# A minibinder for a T9SS type A sorting domain

The binder covers a surface of strands and adjoining loops on a T9SS type A sorting domain-containing protein from Prevotellaceae. All structures and binding effects here are computed; none has been measured.

Target: MTTIASDNFSRYQVSPNPTRDGYVNVRVELTELDALVLRLYAPNGALLQTEQHDADNYHATRLYLPVAGTYVLEMLSRGTKRSVKLIRR

Starting binder: LSEILERLRREVERLAASVRRRYRERKGEPLSVVLEFPDIDKEGRLNVAVEIGEDPFTVEADVPNNTEEEVKEELREGFETILEYLLQ

Structure prediction before any mutation:
Amino acid sequence: MTTIASDNFSRYQVSPNPTRDGYVNVRVELTELDALVLRLYAPNGALLQTEQHDADNYHATRLYLPVAGTYVLEMLSRGTKRSVKLIRR
Amino acid sequence: LSEILERLRREVERLAASVRRRYRERKGEPLSVVLEFPDIDKEGRLNVAVEIGEDPFTVEADVPNNTEEEVKEELREGFETILEYLLQ
Repeated sequence: MTTIASDNFSRYQVSPNPTRDGYVNVRVELTELDALVLRLYAPNGALLQTEQHDADNYHATRLYLPVAGTYVLEMLSRGTKRSVKLIRR
Repeated sequence: LSEILERLRREVERLAASVRRRYRERKGEPLSVVLEFPDIDKEGRLNVAVEIGEDPFTVEADVPNNTEEEVKEELREGFETILEYLLQ
């Protein structure tokens, strides 16, 4: 028996990236209605916050990066994970 | 499309070429840089999408409140920050 996870991420954008003031707008389009989980990791690897968004085709939120450095944003939907780098200067 | 936007497009292309060249010089590897140069948005900001590998970036500049040279400097700073990240 084989389970195949489908990729639900149609498009995603993070802006501005790099950010000067620490704010980053995140926009995610999903091909199917699904919940979205966002996990933001600090430059030292610590999990800073988790956001859980109810099912939708389109998710938009604004994240704050409190210190300069490189962050990792994990995006999870339907068992698929995508990671992007966010840079605050 | 205005003449200012065409000049800014050329600056962005020059900056991207510079990042590719400097990355190659320092790391010995080619760098894939994909650009999307959109029109100015409703708030007057220029948002250049820059994709490097799987990492998306957006270099932003405020066009109506700045001179063309100030806009170019904002674009340069954005690309320099990306390169600094790549070279760690």

The binder's strand 3 lies along target V14 to N17, while its helix 2 reaches target P18, R20, I87 and R89. Each mutant is compared with the reference, the best design so far. Substitutions always refer to the binder.

## T81V

Problem: What does T81V do in helix 2?

Solution: It is predicted to impair binding. T81 rests against target P18 and hydrogen-bonds to target R89. Valine is similar in size but lacks the hydroxyl, which may explain why the mutant cannot be placed reliably.

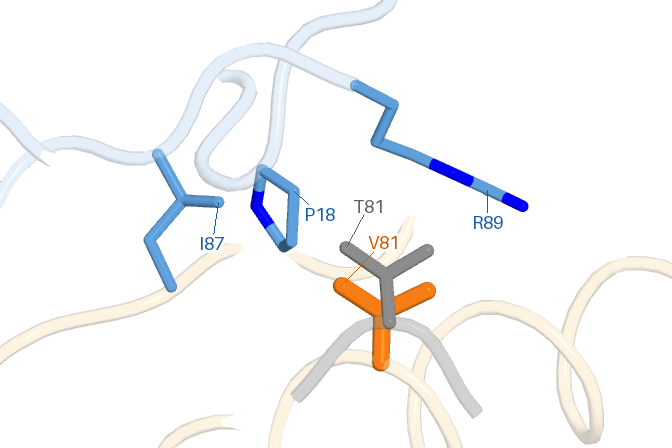
T81V near target P18, I87 and R89, with the old side chain gray, the new one orange and target residues blue. Throughout, dashed lines are the polar contacts of just the one model drawn; a bond that most other predictions lack is treated as absent in the text.

## Y85M

Problem: How does Y85M, also in helix 2, fare?

Solution: Predicted binding is essentially unchanged. Methionine touches target T70, K85 and I87 just as tyrosine does, suggesting that nonpolar bulk suffices.

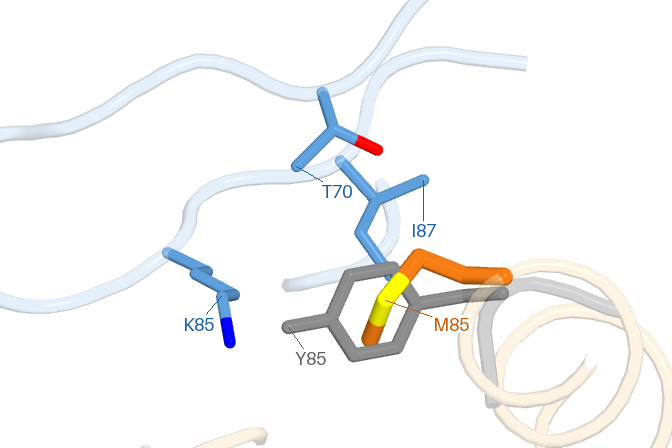
Y85M beside target T70, K85 and I87.

## D55N and P56D

Problem: What follows from D55N and P56D in strand 3?

Solution: The pair is computed to be neutral. The salt bridge from position 55 to target K85 becomes a hydrogen bond, and D56 loses proline's contacts with target V14 and V84. The binder shifts, gaining salt bridges to target R27 but losing one to R20, so the changes may cancel.

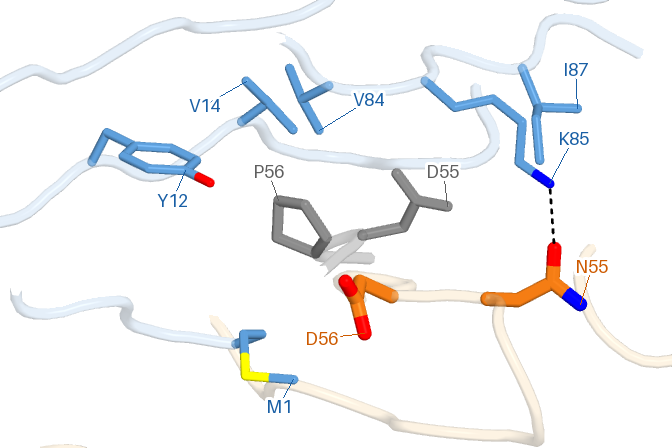
D55N and P56D near target Y12, V14, V84 and K85.

## T81I

Problem: What about T81I?

Solution: Predicted binding is weaker, and no dependable placement emerges. Like valine, isoleucine cannot hydrogen-bond to target R89, again suggesting that the hydroxyl matters.

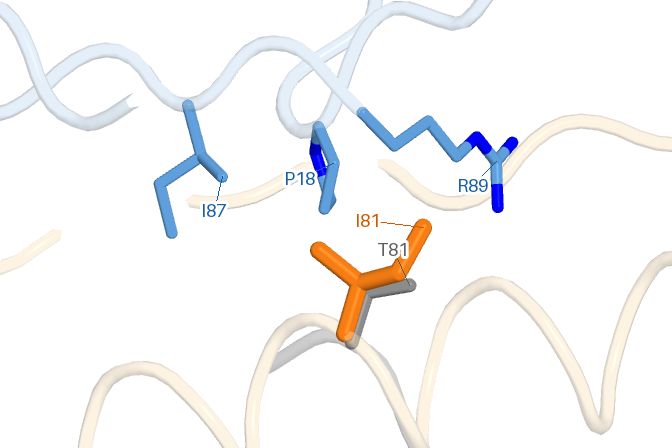
T81I near target P18, I87 and R89.

## A49M and P56D

Problem: How does A49M in strand 2 combine with P56D?

Solution: Together they are predicted to improve binding. The longer M49 reaches target Q13, while D56 hydrogen-bonds to target Y12 and keeps the backbone bond to N17. Either could contribute, and both enter the reference.

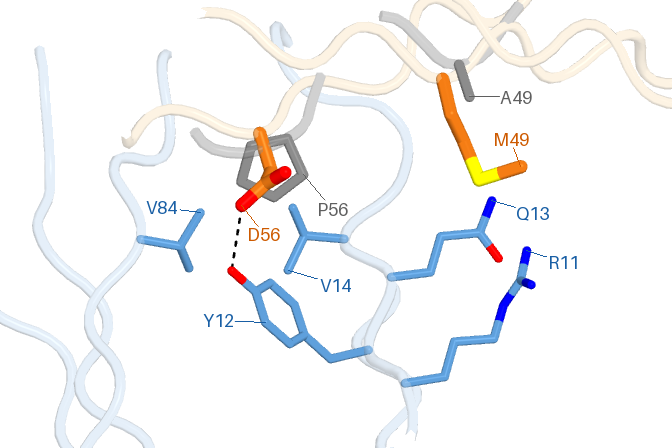
A49M and P56D near target Y12, Q13, V14 and V84.

## N47D and F57N

Problem: What happens with N47D in strand 2 and F57N in strand 3?

Solution: They are computed to be highly unfavorable. In the reference, binder N47 hydrogen-bonds to target S15, and F57 lies against target N17 and I87. The mutant's placement is uncertain; the added charge, the missing ring or both could be responsible.

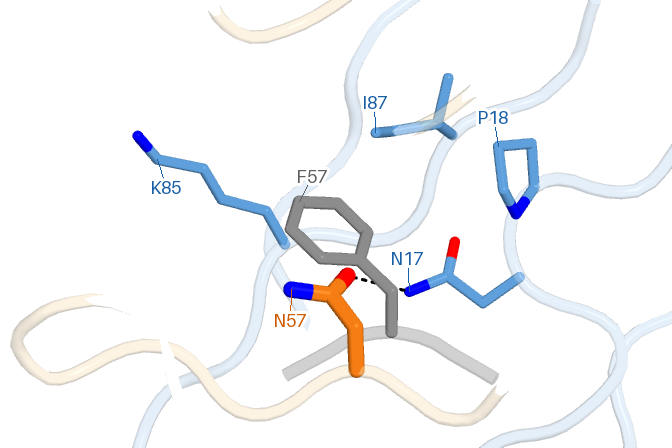
F57N near target N17, P18, K85 and I87.

## T58G

Problem: What does T58G do in strand 3?

Solution: Predicted binding is stronger, making this the new reference. Glycine gives up threonine's contacts with target V14 and S15 but keeps the backbone bond to N17. The binder shifts: F57 meets target P18, and N47 and E60 hydrogen-bond to target R27 and N25 respectively, although helix 2 loses bonds to R20 and R89. Removing the side chain may let the strand settle better.

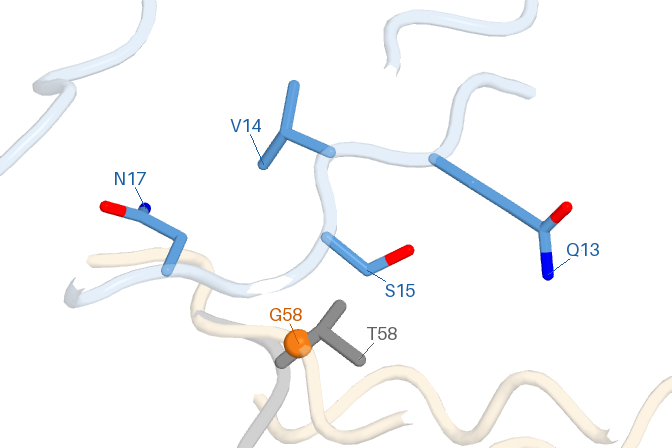
T58G alongside target Q13, V14, S15 and N17.

## N47T and E51I

Problem: How do N47T and E51I fare in strand 2?

Solution: They are predicted to impair binding severely. Binder N47 hydrogen-bonds to target S15 and R27, whereas the shorter threonine only grazes Q13 and S15. Bonds to target N25 and R20 also vanish. Position 51 has little contact either way, so N47T is the likelier cause, though unproven.

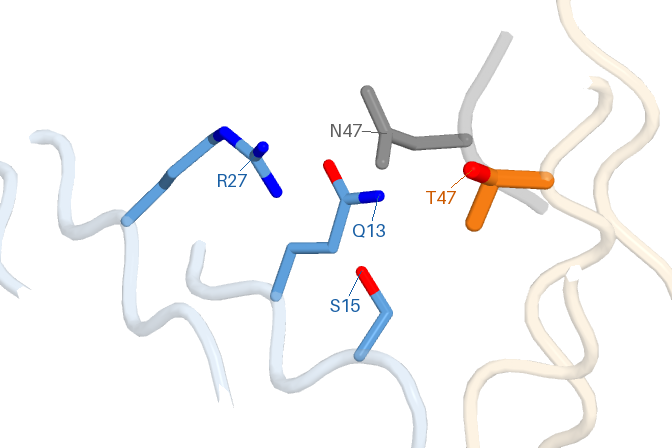
N47T near target Q13, S15 and R27.

## P38G and E51L

Problem: What comes of the loop substitution P38G with E51L?

Solution: The pair is computed to be favorable and joins the reference. Neither position touches the target much. Elsewhere, binder F37 gains a backbone hydrogen bond to target R11, M49 reaches V14 and D56 reaches V84, while a salt bridge to R11 and a hydrogen bond to R27 disappear. A more flexible loop might allow this, but neither substitution is tested alone.

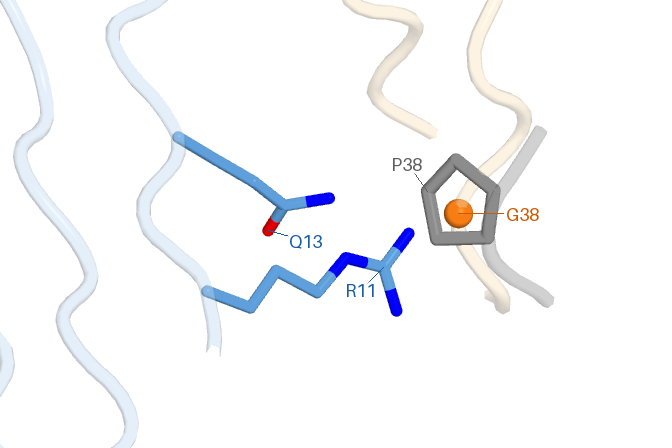
P38G near target R11 and Q13.

## V19I and N65Q

Problem: What do V19I in helix 1 and N65Q in a loop do?

Solution: Predicted binding stays about the same. Both are conservative substitutions at positions without lasting target contact.

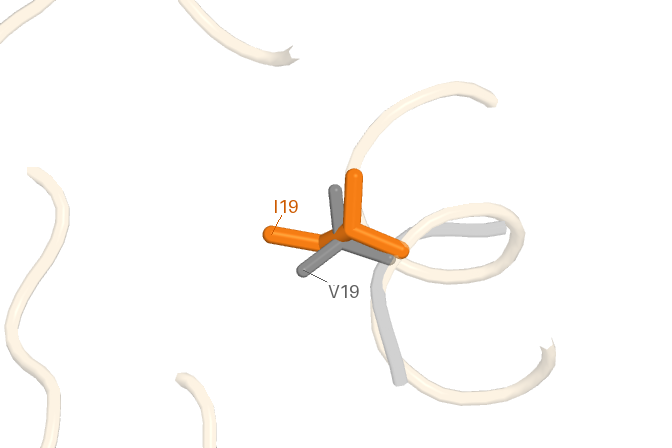
V19I, with no target residue close enough to draw.

## N47E and E84Q

Problem: How does N47E fare with E84Q in helix 2?

Solution: Predicted binding is much weaker, with no trustworthy placement. In the reference, binder N47 hydrogen-bonds to target Q13, and E84 forms a salt bridge with target R20. Neutral glutamine cannot keep that bridge, but the longer, charged E47 may also matter.

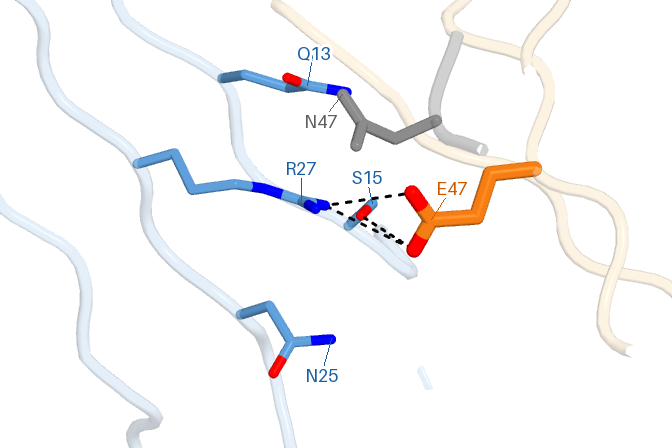
N47E near target Q13, S15, N25 and R27.

## N65Q

Problem: What does N65Q do alone?

Solution: It is computed to be neutral. The slightly longer amide remains away from the interface.

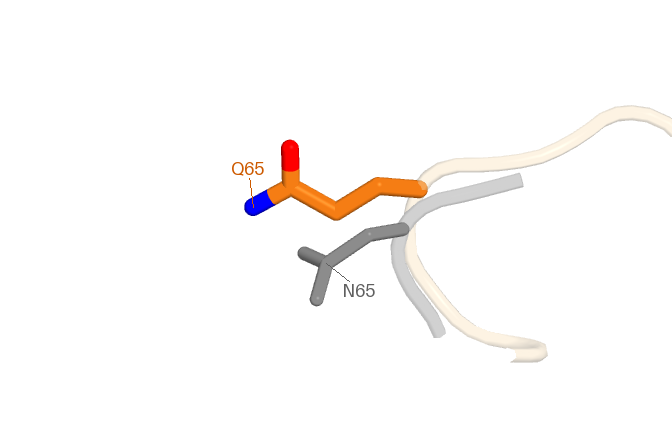
N65Q, with no target residue within drawing range.

## D56Y and G58T

Problem: What follows from D56Y and G58T in strand 3?

Solution: They are predicted to impair binding greatly. Y56 leans on target Y12 without aspartate's hydrogen bond, and T58 regains its contacts with target V14 and S15. The binder shifts, recovering bonds to target R89 but losing the backbone bond to R11 and D41's salt bridge to R27. Both substitutions may contribute.

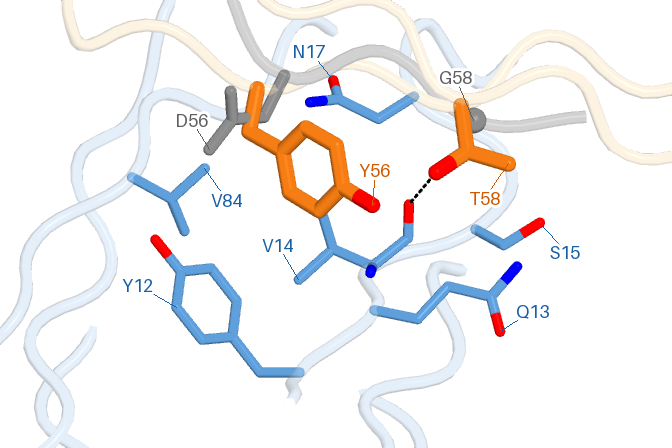
D56Y and G58T near target Y12, V14, S15 and N17.

## F57M and E60L

Problem: How do F57M and E60L fare in the same strand?

Solution: They are computed to be strongly unfavorable, leaving the placement unresolved. In the reference, F57 covers target N17, P18 and I87, while E60 hydrogen-bonds to target S15 and N25 and pairs with R27. Leucine cannot make those polar bonds, and methionine lacks the ring; their effects cannot be separated.

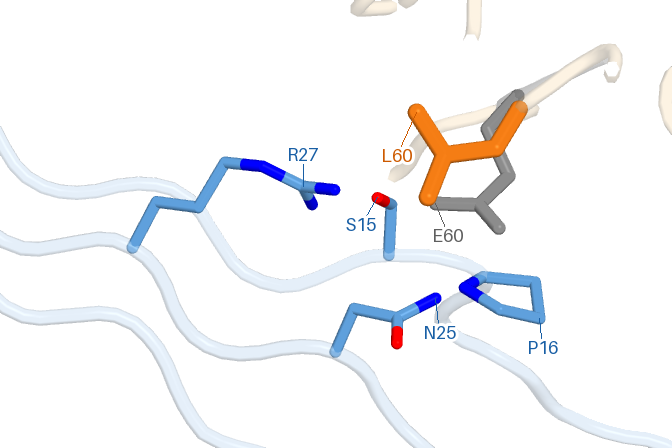
E60L near target S15, P16, N25 and R27.

## D56N

Problem: What does D56N do?

Solution: Predicted binding is far weaker. Asparagine hydrogen-bonds to the backbone of target Y12 and no longer touches V84, and other binder residues lose contacts with target R11, V14 and N25. Since the shape hardly changes, aspartate's charge or bonding pattern probably matters.

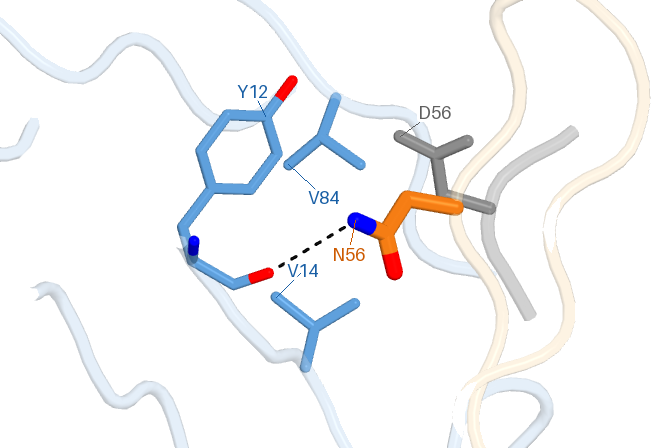
D56N near target Y12, V14 and V84.

## M49I and F57L

Problem: What happens with M49I and F57L?

Solution: The pair is predicted to impair binding. I49 keeps target Q13 but loses V14, and L57 keeps target N17 but loses P18 and I87. Both replacements have less reach, a plausible explanation.

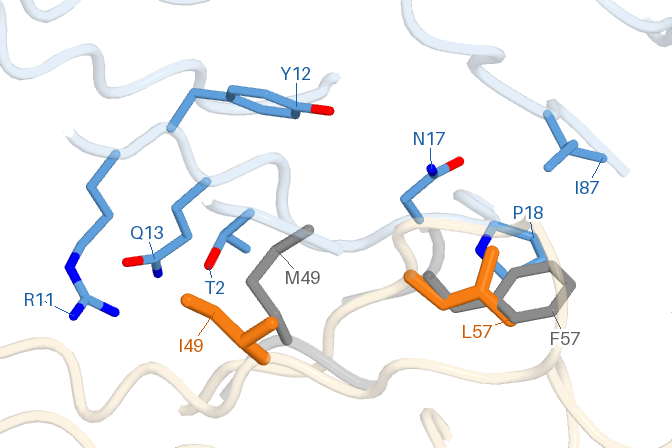
M49I and F57L near target Q13, N17, P18 and I87.

## The resulting design

The best design carries P38G, A49M, E51L, P56D and T58G. Its predicted binding is far stronger than the starting binder's, and its interface is modelled with confidence.

Final binder: LSEILERLRREVERLAASVRRRYRERKGEPLSVVLEFGDIDKEGRLNVMVLIGEDDFGVEADVPNNTEEEVKEELREGFETILEYLLQ

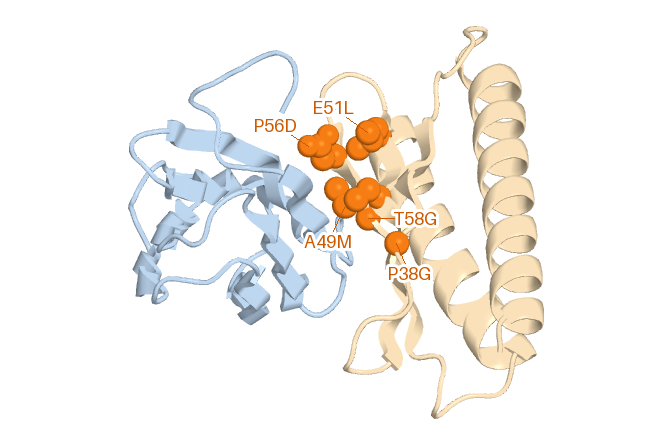
The final complex, with the target pale blue, the binder pale orange and side chains differing from the start as orange spheres.

## What this target wants

The predictions favor a binder strand bonded through its backbone to target N17, with aspartate at 56 facing target Y12 and glycine at 58. Asparagine at 56 and threonine at 58 are best avoided.

Substitutions tested only in pairs give more tentative support to phenylalanine at 57 against target P18 and I87, a long methionine at 49 across Q13 and V14, and asparagine at 47. The same caution applies to glycine at 38 with leucine at 51, and to glutamates at 60 and 84, which meet target R27 and R20.

In the starting design, the predictions favor threonine at 81 over valine or isoleucine, while 85 accepts tyrosine or methionine. Away from the interface, conservative substitutions at 19 and 65 make little computed difference.